User: Which surface of the target does this antibody Fv cover? The target is a DNA modification methylase from Arthrobacter, or possibly one domain of it.

Target sequence: MRGSFTLALLTALTVTGCSGPEESMDAIANGEDGQVGVVELRSMLLVSAEEGEPGRLLGTLVNDTSAPVEVMISDPDDQIAVTVPADGQYPLDTNEQIFSSVEEPPGALTEISLSTPAESTTLNIPVLDGTLDPYKPYLPE

Starting Fv: VH: QVQLQESGPGLVKPSQTLSLTCSFSGFSIDAPIVVSGWIRQPSGKGLEWLAHIYGGGNKVYNPSLKSRLTISKDTSKNQVSLKITSVTAADTAVYFCAHTEEGENWRDYWGQGTLVTVSS VL: DIQMTQSTSSLSASVGDRVTITCRASQSIDGALNWYQQKPGKAVKLLIYYADKLQSGVPSRFSGSGSGTDYTLTISSLQQEDFATYFCQQDYTTPRTFGQGTKLEIK

Predicted starting complex, target first:
Amino acid sequence: MRGSFTLALLTALTVTGCSGPEESMDAIANGEDGQVGVVELRSMLLVSAEEGEPGRLLGTLVNDTSAPVEVMISDPDDQIAVTVPADGQYPLDTNEQIFSSVEEPPGALTEISLSTPAESTTLNIPVLDGTLDPYKPYLPE
Amino acid sequence: QVQLQESGPGLVKPSQTLSLTCSFSGFSIDAPIVVSGWIRQPSGKGLEWLAHIYGGGNKVYNPSLKSRLTISKDTSKNQVSLKITSVTAADTAVYFCAHTEEGENWRDYWGQGTLVTVSS
Amino acid sequence: DIQMTQSTSSLSASVGDRVTITCRASQSIDGALNWYQQKPGKAVKLLIYYADKLQSGVPSRFSGSGSGTDYTLTISSLQQEDFATYFCQQDYTTPRTFGQGTKLEIK
């Protein structure tokens, strides 16, 4: 919508703040932000090695309401449901969720579906190259 | 008053499809924040979650059983159904339907269960 | 899958006793734990949701506690109607999984 969002992406590697298990100065690419119902989706992305290989889902689900919320996340092959705590978060960097086959290669976008009991949406998230050093710790084995 | 009633075949032969229906009264299975589903318990054993379906229609399956399960709902009858294909003796259990209204006023209800035996 | 372990499968106690039932998850579940009561011939009943929240209509002698991997259901003064099997269940991530149950028998 606003041009300032797109311009901020040029420097975003240093501003994400939250990273996976490694707290080093490694850069983290910005994922895609979104919303499903009351749940905010922050920096959603997949890490995979090549077309058709497994992909590790990353990002954070955030729930600022006073009740826990279940979120289903799916692609054509896999369906994952997680509960985002009341006034809390579900960090995917420390809660491993893997899609068994990601059809799009690194460098492309892939579509995922997200649902709460009441609402559904889709989100196009980047597929990052898990053979590169910043993302290699997340590459599925 | 919220009530859940399972209906099933009682006896099913191996390799056939097991079909179960849960009838709900006292609330709508399409209401927001509603989750309806199926759990089973083999005799003298623990509970195993099978699947659930959201008020909005999306479905979640136990991955270990996903290839054999189909959950569906019939809005006009306020019913949720489960099919299990290619049954074996390991599918003999009491089958429960359950309903959860999530959110600030969390509510959870189970039916009394229906026994299904898989035997030749 | 997250495995839920209830280390005690059967427990005997007297009316008036304080009873503690434990449940351990194979990984942190951040409080996404429910406690259920099962009596023969009756519908399963939710007692505690989200680790420590008491379901409406459940007597206040029931309480839940815990965090991370370790969770506890407590009955502060056991009553005759509390004879049942108690299950913990996590819904932090798919598949939802249950402990094997603790059968509470009245001495």
């Amino acid at each position: 919508m606003r041009g300032s969002f797109t311009l901020a992406l040029l420097t975003a590697l240093t501003v994400t703040g939250c990273s996976g298990p490694e707290e080093s100065m490694d850069a983290i690419a910005n994922g895609e932000d979104g919303q499903v119902g009351v749940v905010e989706l922050r920096s959603m992305l997949l890490v995979s090695a090549e077309e058709g290989e497994p992909g590790r889902l990353l990002g954070t689900l955030v729930n600022d309401t006073s009740a826990p919320v279940e979120v289903m996340i799916s692609d054509p092959d896999d369906q994952i449901a997680v509960t985002v705590p009341a006034d809390g978060q579900y960090p995917l960097d420390t809660n491993e969720q893997i899609f068994s086959s990601v059809e799009e290669p690194p460098g492309a976008l892939t579509e995922i579906s997200l649902s709460t009991p009441a609402e559904s949406t889709t989100l196009n998230i980047p597929v990052l190259d898990g053979t590169l050093d910043p993302y290699k710790p997340y590459l599925p084995e | 008053q919220v009530q859940l009633q399972e209906s099933g075949p009682g006896l099913v032969k191996p390799s056939q499809t097991l079909s179960l229906t849960c009838s709900f009264s006292g609330f709508s299975i399409d209401a927001p924040i509603v989750v309806s589903g199926w759990i089973r318990q083999p005799s003298g054993k623990g509970l195993e979650w099978l699947a659930h379906i959201y008020g909005g229609g999306n479905k979640v399956y136990n991955p270990s059983l996903k290839s054999r399960l189909t959950i569906s709902k019939d809005t006009s009858k306020n019913q949720v159904s489960l099919k299990i294909t290619s049954v074996t003796a390991a599918d003999t259990a009491v089958y429960f339907c359950a309903h959860t209204e999530e959110g600030e006023n969390w509510r959870d209800y189970w039916g009394q269960g229906t026994l299904v035996t898989v035997s030749s | 899958d997250i495995q839920m372990t209830q280390s005690t499968s059967s427990l005997s106690a007297s009316v008036g006793d304080r009873v503690t039932i434990t449940c351990r998850a194979s990984q942190s579940i951040d409080g996404a734990l429910n406690w259920y009561q099962q009596k023969p011939g009756k519908a399963v009943k939710l007692l505690i949701y989200y680790a420590d929240k008491l379901q409406s209509g459940v007597p206040s002698r029931f309480s839940g506690s815990g965090s991370g991997t370790d969770y506890t259901l407590t009955i502060s003064s056991l009553q005759q109607e509390d004879f049942a099997t108690y299950f913990c269940q996590q819904d932090y991530t798919t598949p939802r999984t249950f402990g094997q149950g603790t059968k509470l028998e009245i001495k």

Advisor: It covers a patch of strands carrying E70, M72, A81, T83 and S115, along with loops around P68, P85 and P117. Binder residues take the prefix H: or L: for the heavy or light chain, target residues take none, and numbering is sequential along each chain. Every structure and outcome here is a computed prediction, with no laboratory measurement behind it. Each variant is compared with the parent, meaning the best design so far.

User: Pick the word for the L:T93Y variant's predicted binding: stronger or weaker?

Advisor: Weaker, by a wide margin. L:T93 in CDR-L3 only grazes A81, V82, Y90 and Q97, and with tyrosine there the complex has no reliable predicted arrangement. The ring may be too large to fit while its neighbors L:Y92 and L:T94 hydrogen bond to the target's backbone.

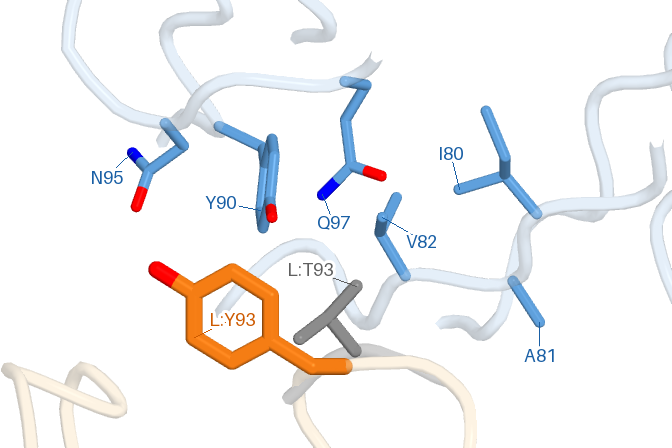
L:T93Y is overlaid on the parent's pose near A81, V82, Y90 and Q97, with the old side chain gray, the new one orange and target residues blue. Each close-up shows one of several predicted models, with close polar atoms joined by dashes; the text follows the consensus of the predictions, so the two can differ.

User: Is H:Y54L bad news for predicted binding?

Advisor: Yes, very bad news. H:Y54 in CDR-H2 hydrogen bonds to E70 and lies against E70, M72, S115, T116 and P117. The leucine variant cannot be placed with confidence, which suggests that a hydrophobic side chain alone cannot replace the broad ring and its hydroxyl.

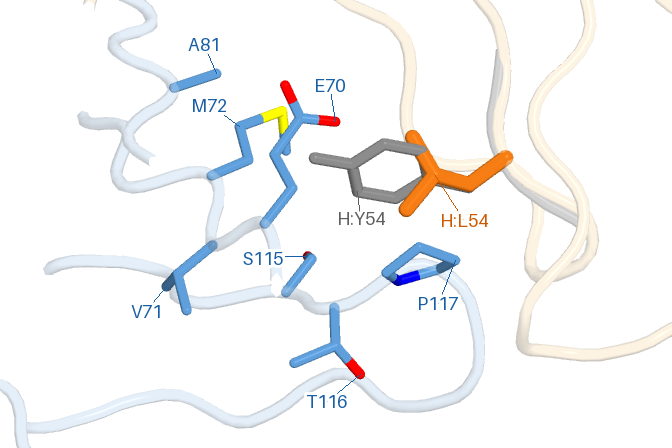
H:Y54L is overlaid on the parent's pose beside E70, M72, S115 and P117.

User: Choose one label for the predicted effect of H:E104I: beneficial, detrimental, or neutral.

Advisor: Detrimental, and heavily so. H:E104 in CDR-H3 hydrogen bonds to S66. Isoleucine's side chain cannot make that bond, a possible reason why the variant has no dependable binding pose.

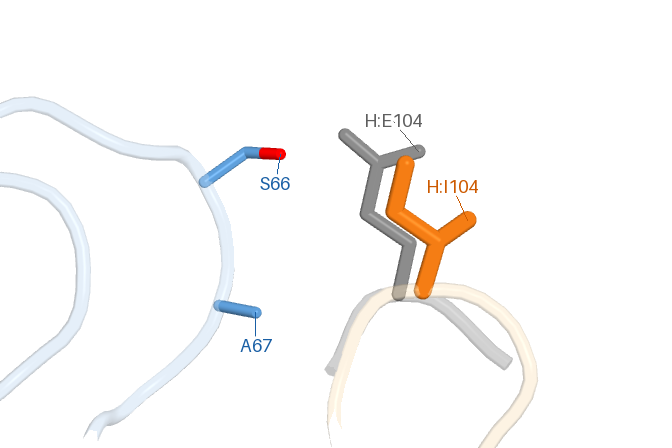
H:E104I is overlaid on the parent's pose next to S66 and A67.

User: Is L:K53R predicted to make binding stronger or weaker?

Advisor: Stronger. L:K53 in CDR-L2 has no consistent contact with the target, whereas arginine hydrogen bonds to the backbone of S66, probably helped by its longer reach. Nearby, L:Y50 gains contact with A86 and a hydrogen bond to its backbone. This variant becomes the parent.

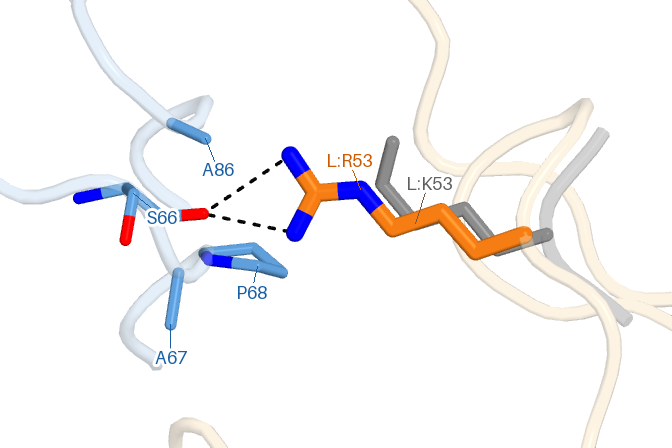
L:K53R is shown with S66, A67, P68 and A86.

User: Does H:Y54S spell bad news for binding in the predictions?

Advisor: Yes, it ranks far below the parent. The model gives no trustworthy pose. Serine keeps a hydroxyl, but is probably too short to reach E70 or cover M72 and P117. Together with leucine, it suggests that this site needs tyrosine's size and shape, perhaps with its polar tip.

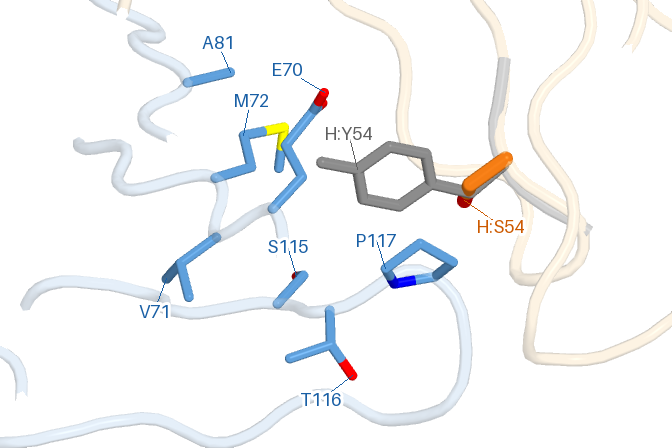
H:Y54S is overlaid on the parent's pose among E70, M72, S115 and P117.

User: Which label fits the prediction for H:E104N: beneficial, detrimental, or neutral?

Advisor: Strongly detrimental. The glutamate that bonds to S66 is gone, and the binder's placement again becomes uncertain. Asparagine can form hydrogen bonds, so polarity alone seems insufficient. Glutamate's length, its charge or both may matter.

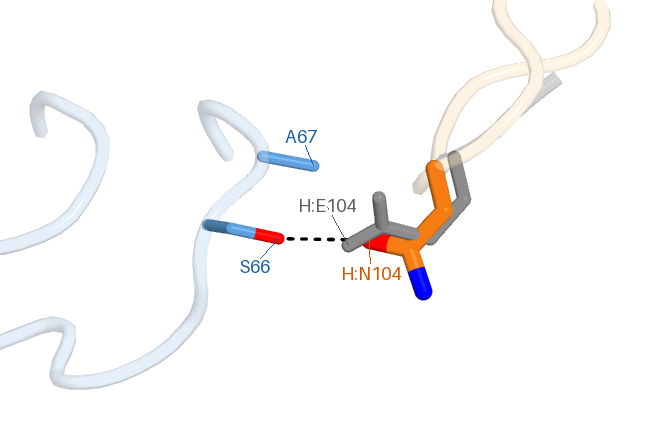
H:E104N is shown beside S66 and A67.

User: Stronger or weaker: which describes the expected binding of L:D30L?

Advisor: Much weaker. L:D30 in CDR-L1 rests against P85, and so does leucine, so the contacts do not explain the drop. A hydrophobic side chain of that size may be poorly suited to this spot.

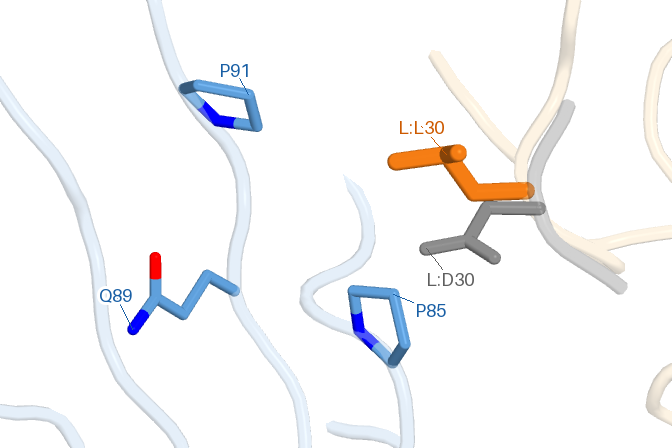
L:D30L is shown with P85, Q89 and P91.

User: Is H:G55S bad news for modelled binding?

Advisor: No, neither good nor bad. H:G55 in CDR-H2 just brushes P117. Serine hydrogen bonds to that residue's backbone, as does the backbone of H:G56, but H:Y54 loses its contact with S115. The gains and the loss may cancel, and the parent keeps glycine.

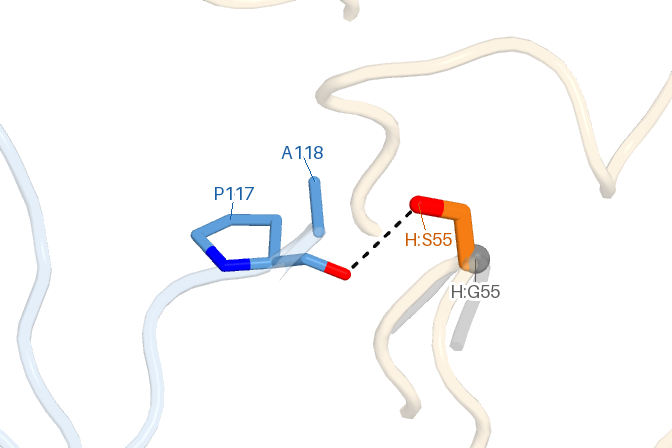
H:G55S is shown next to P117 and A118.

User: Label the computed effect of L:D91Y: beneficial, detrimental, or neutral.

Advisor: Beneficial. This CDR-L3 position hydrogen bonds to T83 through its backbone with either residue, but tyrosine also lays its ring against T83, which plausibly accounts for the gain. Elsewhere, L:Y92 meets P85 and H:G56 forms a backbone hydrogen bond with P117, while H:Y54 loses contact with S115. The substitution joins L:K53R in the parent.

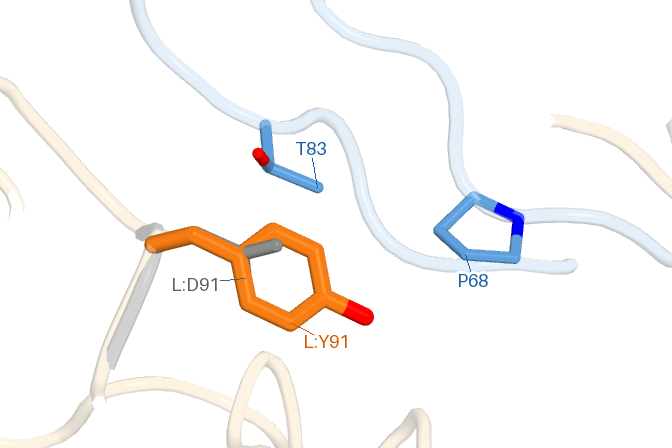
L:D91Y is shown with P68 and T83.

User: Pick the word for the modelled binding of H:N58G: stronger or weaker?

Advisor: Stronger. H:N58 in CDR-H2 sits against M72 and hydrogen bonds to S115 and S120, while glycine retains only a faint touch on M72. Those losses do not explain an improvement, but H:Y54 regains S115, so glycine may give the loop room or flexibility to seat that ring better. H:N58G is carried forward.

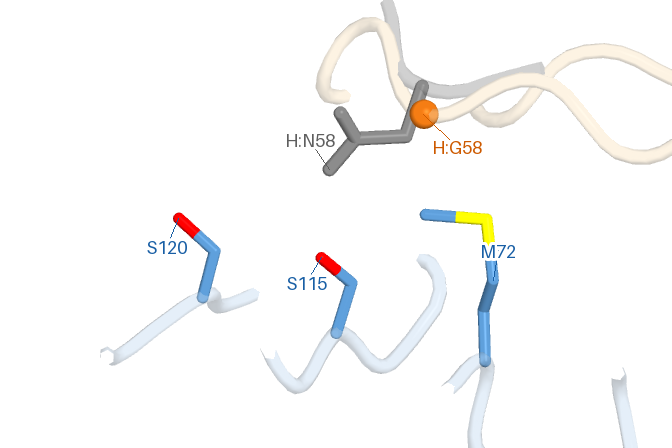
H:N58G is shown near M72, S115 and S120.

User: Is H:G58I expected to be bad news for binding?

Advisor: Yes, it is bad news. Isoleucine makes fuller contact with M72 than glycine does, but in CDR-H1, H:P32 loses its backbone hydrogen bond and packing with A118, and H:V35 loses P117. Bulk here seems to disturb the heavy chain's fit, consistent with glycine also outranking asparagine.

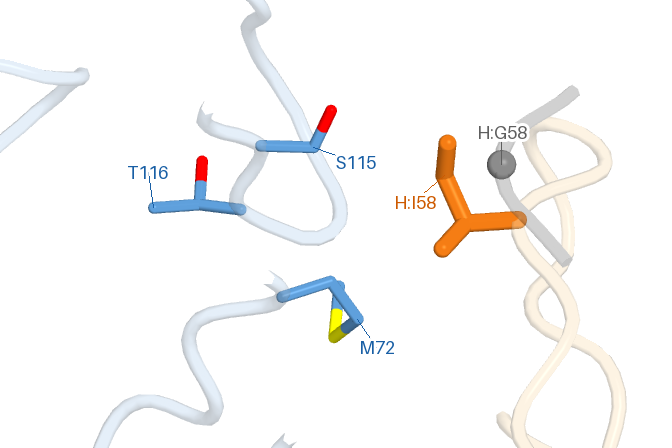
H:G58I is shown beside M72, S115 and T116.

User: Beneficial, detrimental, or neutral: what is the prediction for L:D30S?

Advisor: Neutral. Serine touches P85 just as aspartate does, so the negative charge appears dispensable. Given leucine's poor result, the position seems to prefer a small polar residue. The parent retains aspartate.

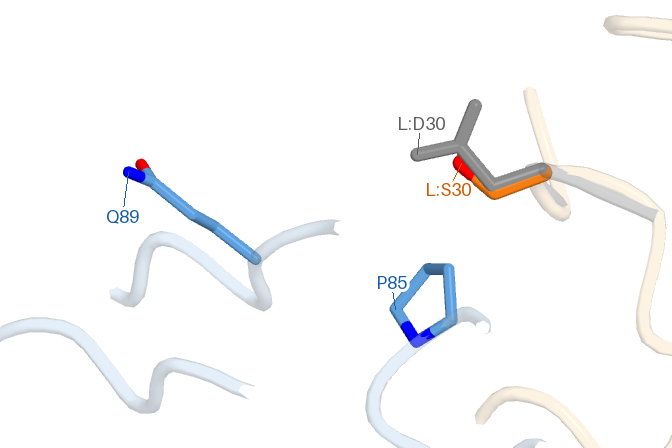
L:D30S is shown with P85 and Q89.

User: Is the H:I33P variant's computed binding stronger or weaker?

Advisor: Neither; about equal. H:I33 in CDR-H1 hardly reaches P117, whereas proline nestles against P117 and A118, and the framework residue H:K66 gains a hydrogen bond to Q79. However, the backbone bonds from H:P32 to A118 and from H:G56 to P117 disappear, perhaps offsetting those gains. Isoleucine stays.

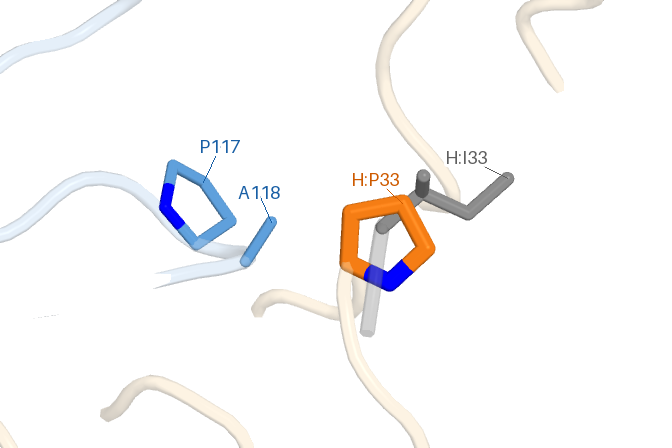
H:I33P is shown next to P117 and A118.

User: Do the predictions make H:P32A bad news for binding?

Advisor: No, it makes little difference. Alanine at this CDR-H1 position keeps both the backbone hydrogen bond and the close contact with A118, so neither seems to require proline's ring. L:Y50 loses contact with P85 at no evident cost. The parent is unchanged.

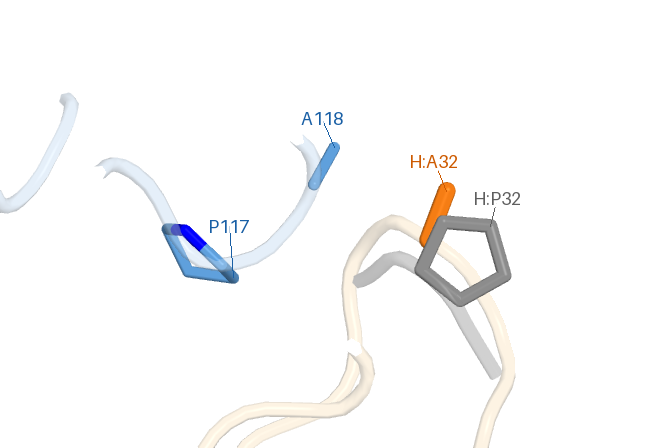
H:P32A is shown beside P117 and A118.

User: Choose one label for H:V35I as modelled: beneficial, detrimental, or neutral.

Advisor: Beneficial. H:V35 in CDR-H1 leans on P117, and isoleucine, larger by one carbon, reaches E70 as well. In CDR-H3, H:E102 trades an unfavorable approach to E70's negative charge for a hydrogen bond to its backbone, and H:W106 settles against P68. Better filling and less repulsion probably both help. This variant becomes the parent.

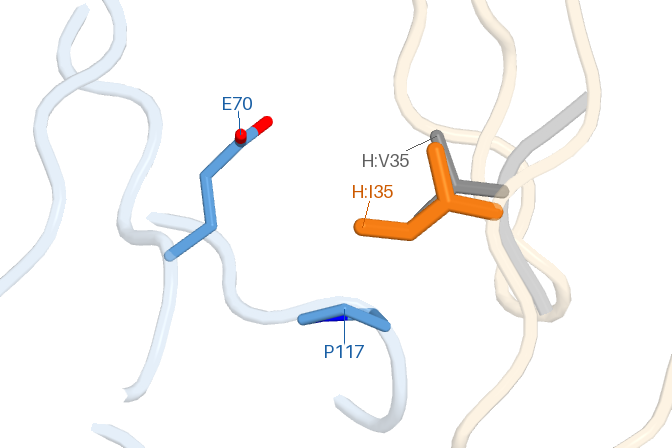
H:V35I is shown with E70 and P117.

User: Which word fits the predicted binding of L:Y91S: stronger or weaker?

Advisor: Weaker. Serine preserves the backbone hydrogen bond to T83 but gives up the ring's contact with it. Aspartate also lacks that contact and also ranks below tyrosine, supporting the idea that covering T83 matters. Tyrosine stays.

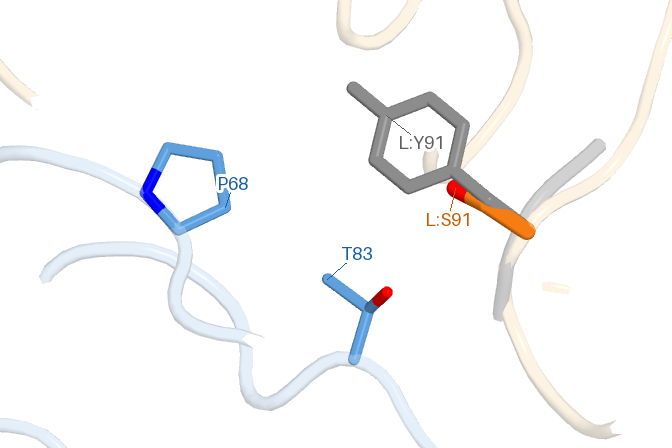
L:Y91S is shown near P68 and T83.

User: Which design ranks highest overall?

Advisor: The one carrying H:V35I+H:N58G+L:K53R+L:D91Y. It is predicted to bind far better than the starting Fv, and its interface is modelled with confidence.

Its sequence is: VH: QVQLQESGPGLVKPSQTLSLTCSFSGFSIDAPIVISGWIRQPSGKGLEWLAHIYGGGGKVYNPSLKSRLTISKDTSKNQVSLKITSVTAADTAVYFCAHTEEGENWRDYWGQGTLVTVSS VL: DIQMTQSTSSLSASVGDRVTITCRASQSIDGALNWYQQKPGKAVKLLIYYADRLQSGVPSRFSGSGSGTDYTLTISSLQQEDFATYFCQQYYTTPRTFGQGTKLEIK

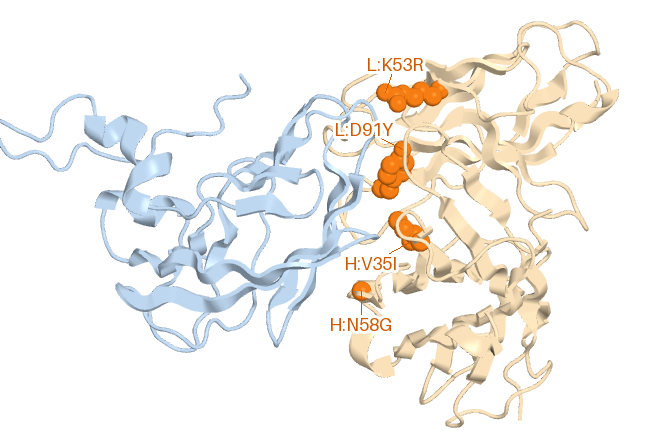
The whole final complex is shown with the target pale blue, the binder pale orange and the side chains that differ from the start as orange spheres.

User: What does this target want from a binder?

Advisor: The predictions favor surrounding E70 with complementary partners: hydrogen bonds from H:Y54 and H:H52, a salt bridge from L:R96, and isoleucine at H:35 spanning to P117. They also place the CDR-L3 backbone along A81 and T83 through L:Y92 and L:T94, although those residues, like H:H52 and L:R96, are not varied here.

Among the side chains compared, they favor tyrosine at H:54 and L:91 to cover the strands, glutamate at H:104 and arginine at L:53 to reach S66, and glycine at H:58. A small polar residue suits L:30, while H:32, H:33 and H:55 each tolerate the alternative examined.

They disfavor shrinking the tyrosine at H:54 or L:91, replacing H:E104 with a shorter uncharged residue, and putting a large ring at L:93, leucine at L:30 or bulk at H:58. An added contact appears to help only when the rest of the interface gives up little in exchange.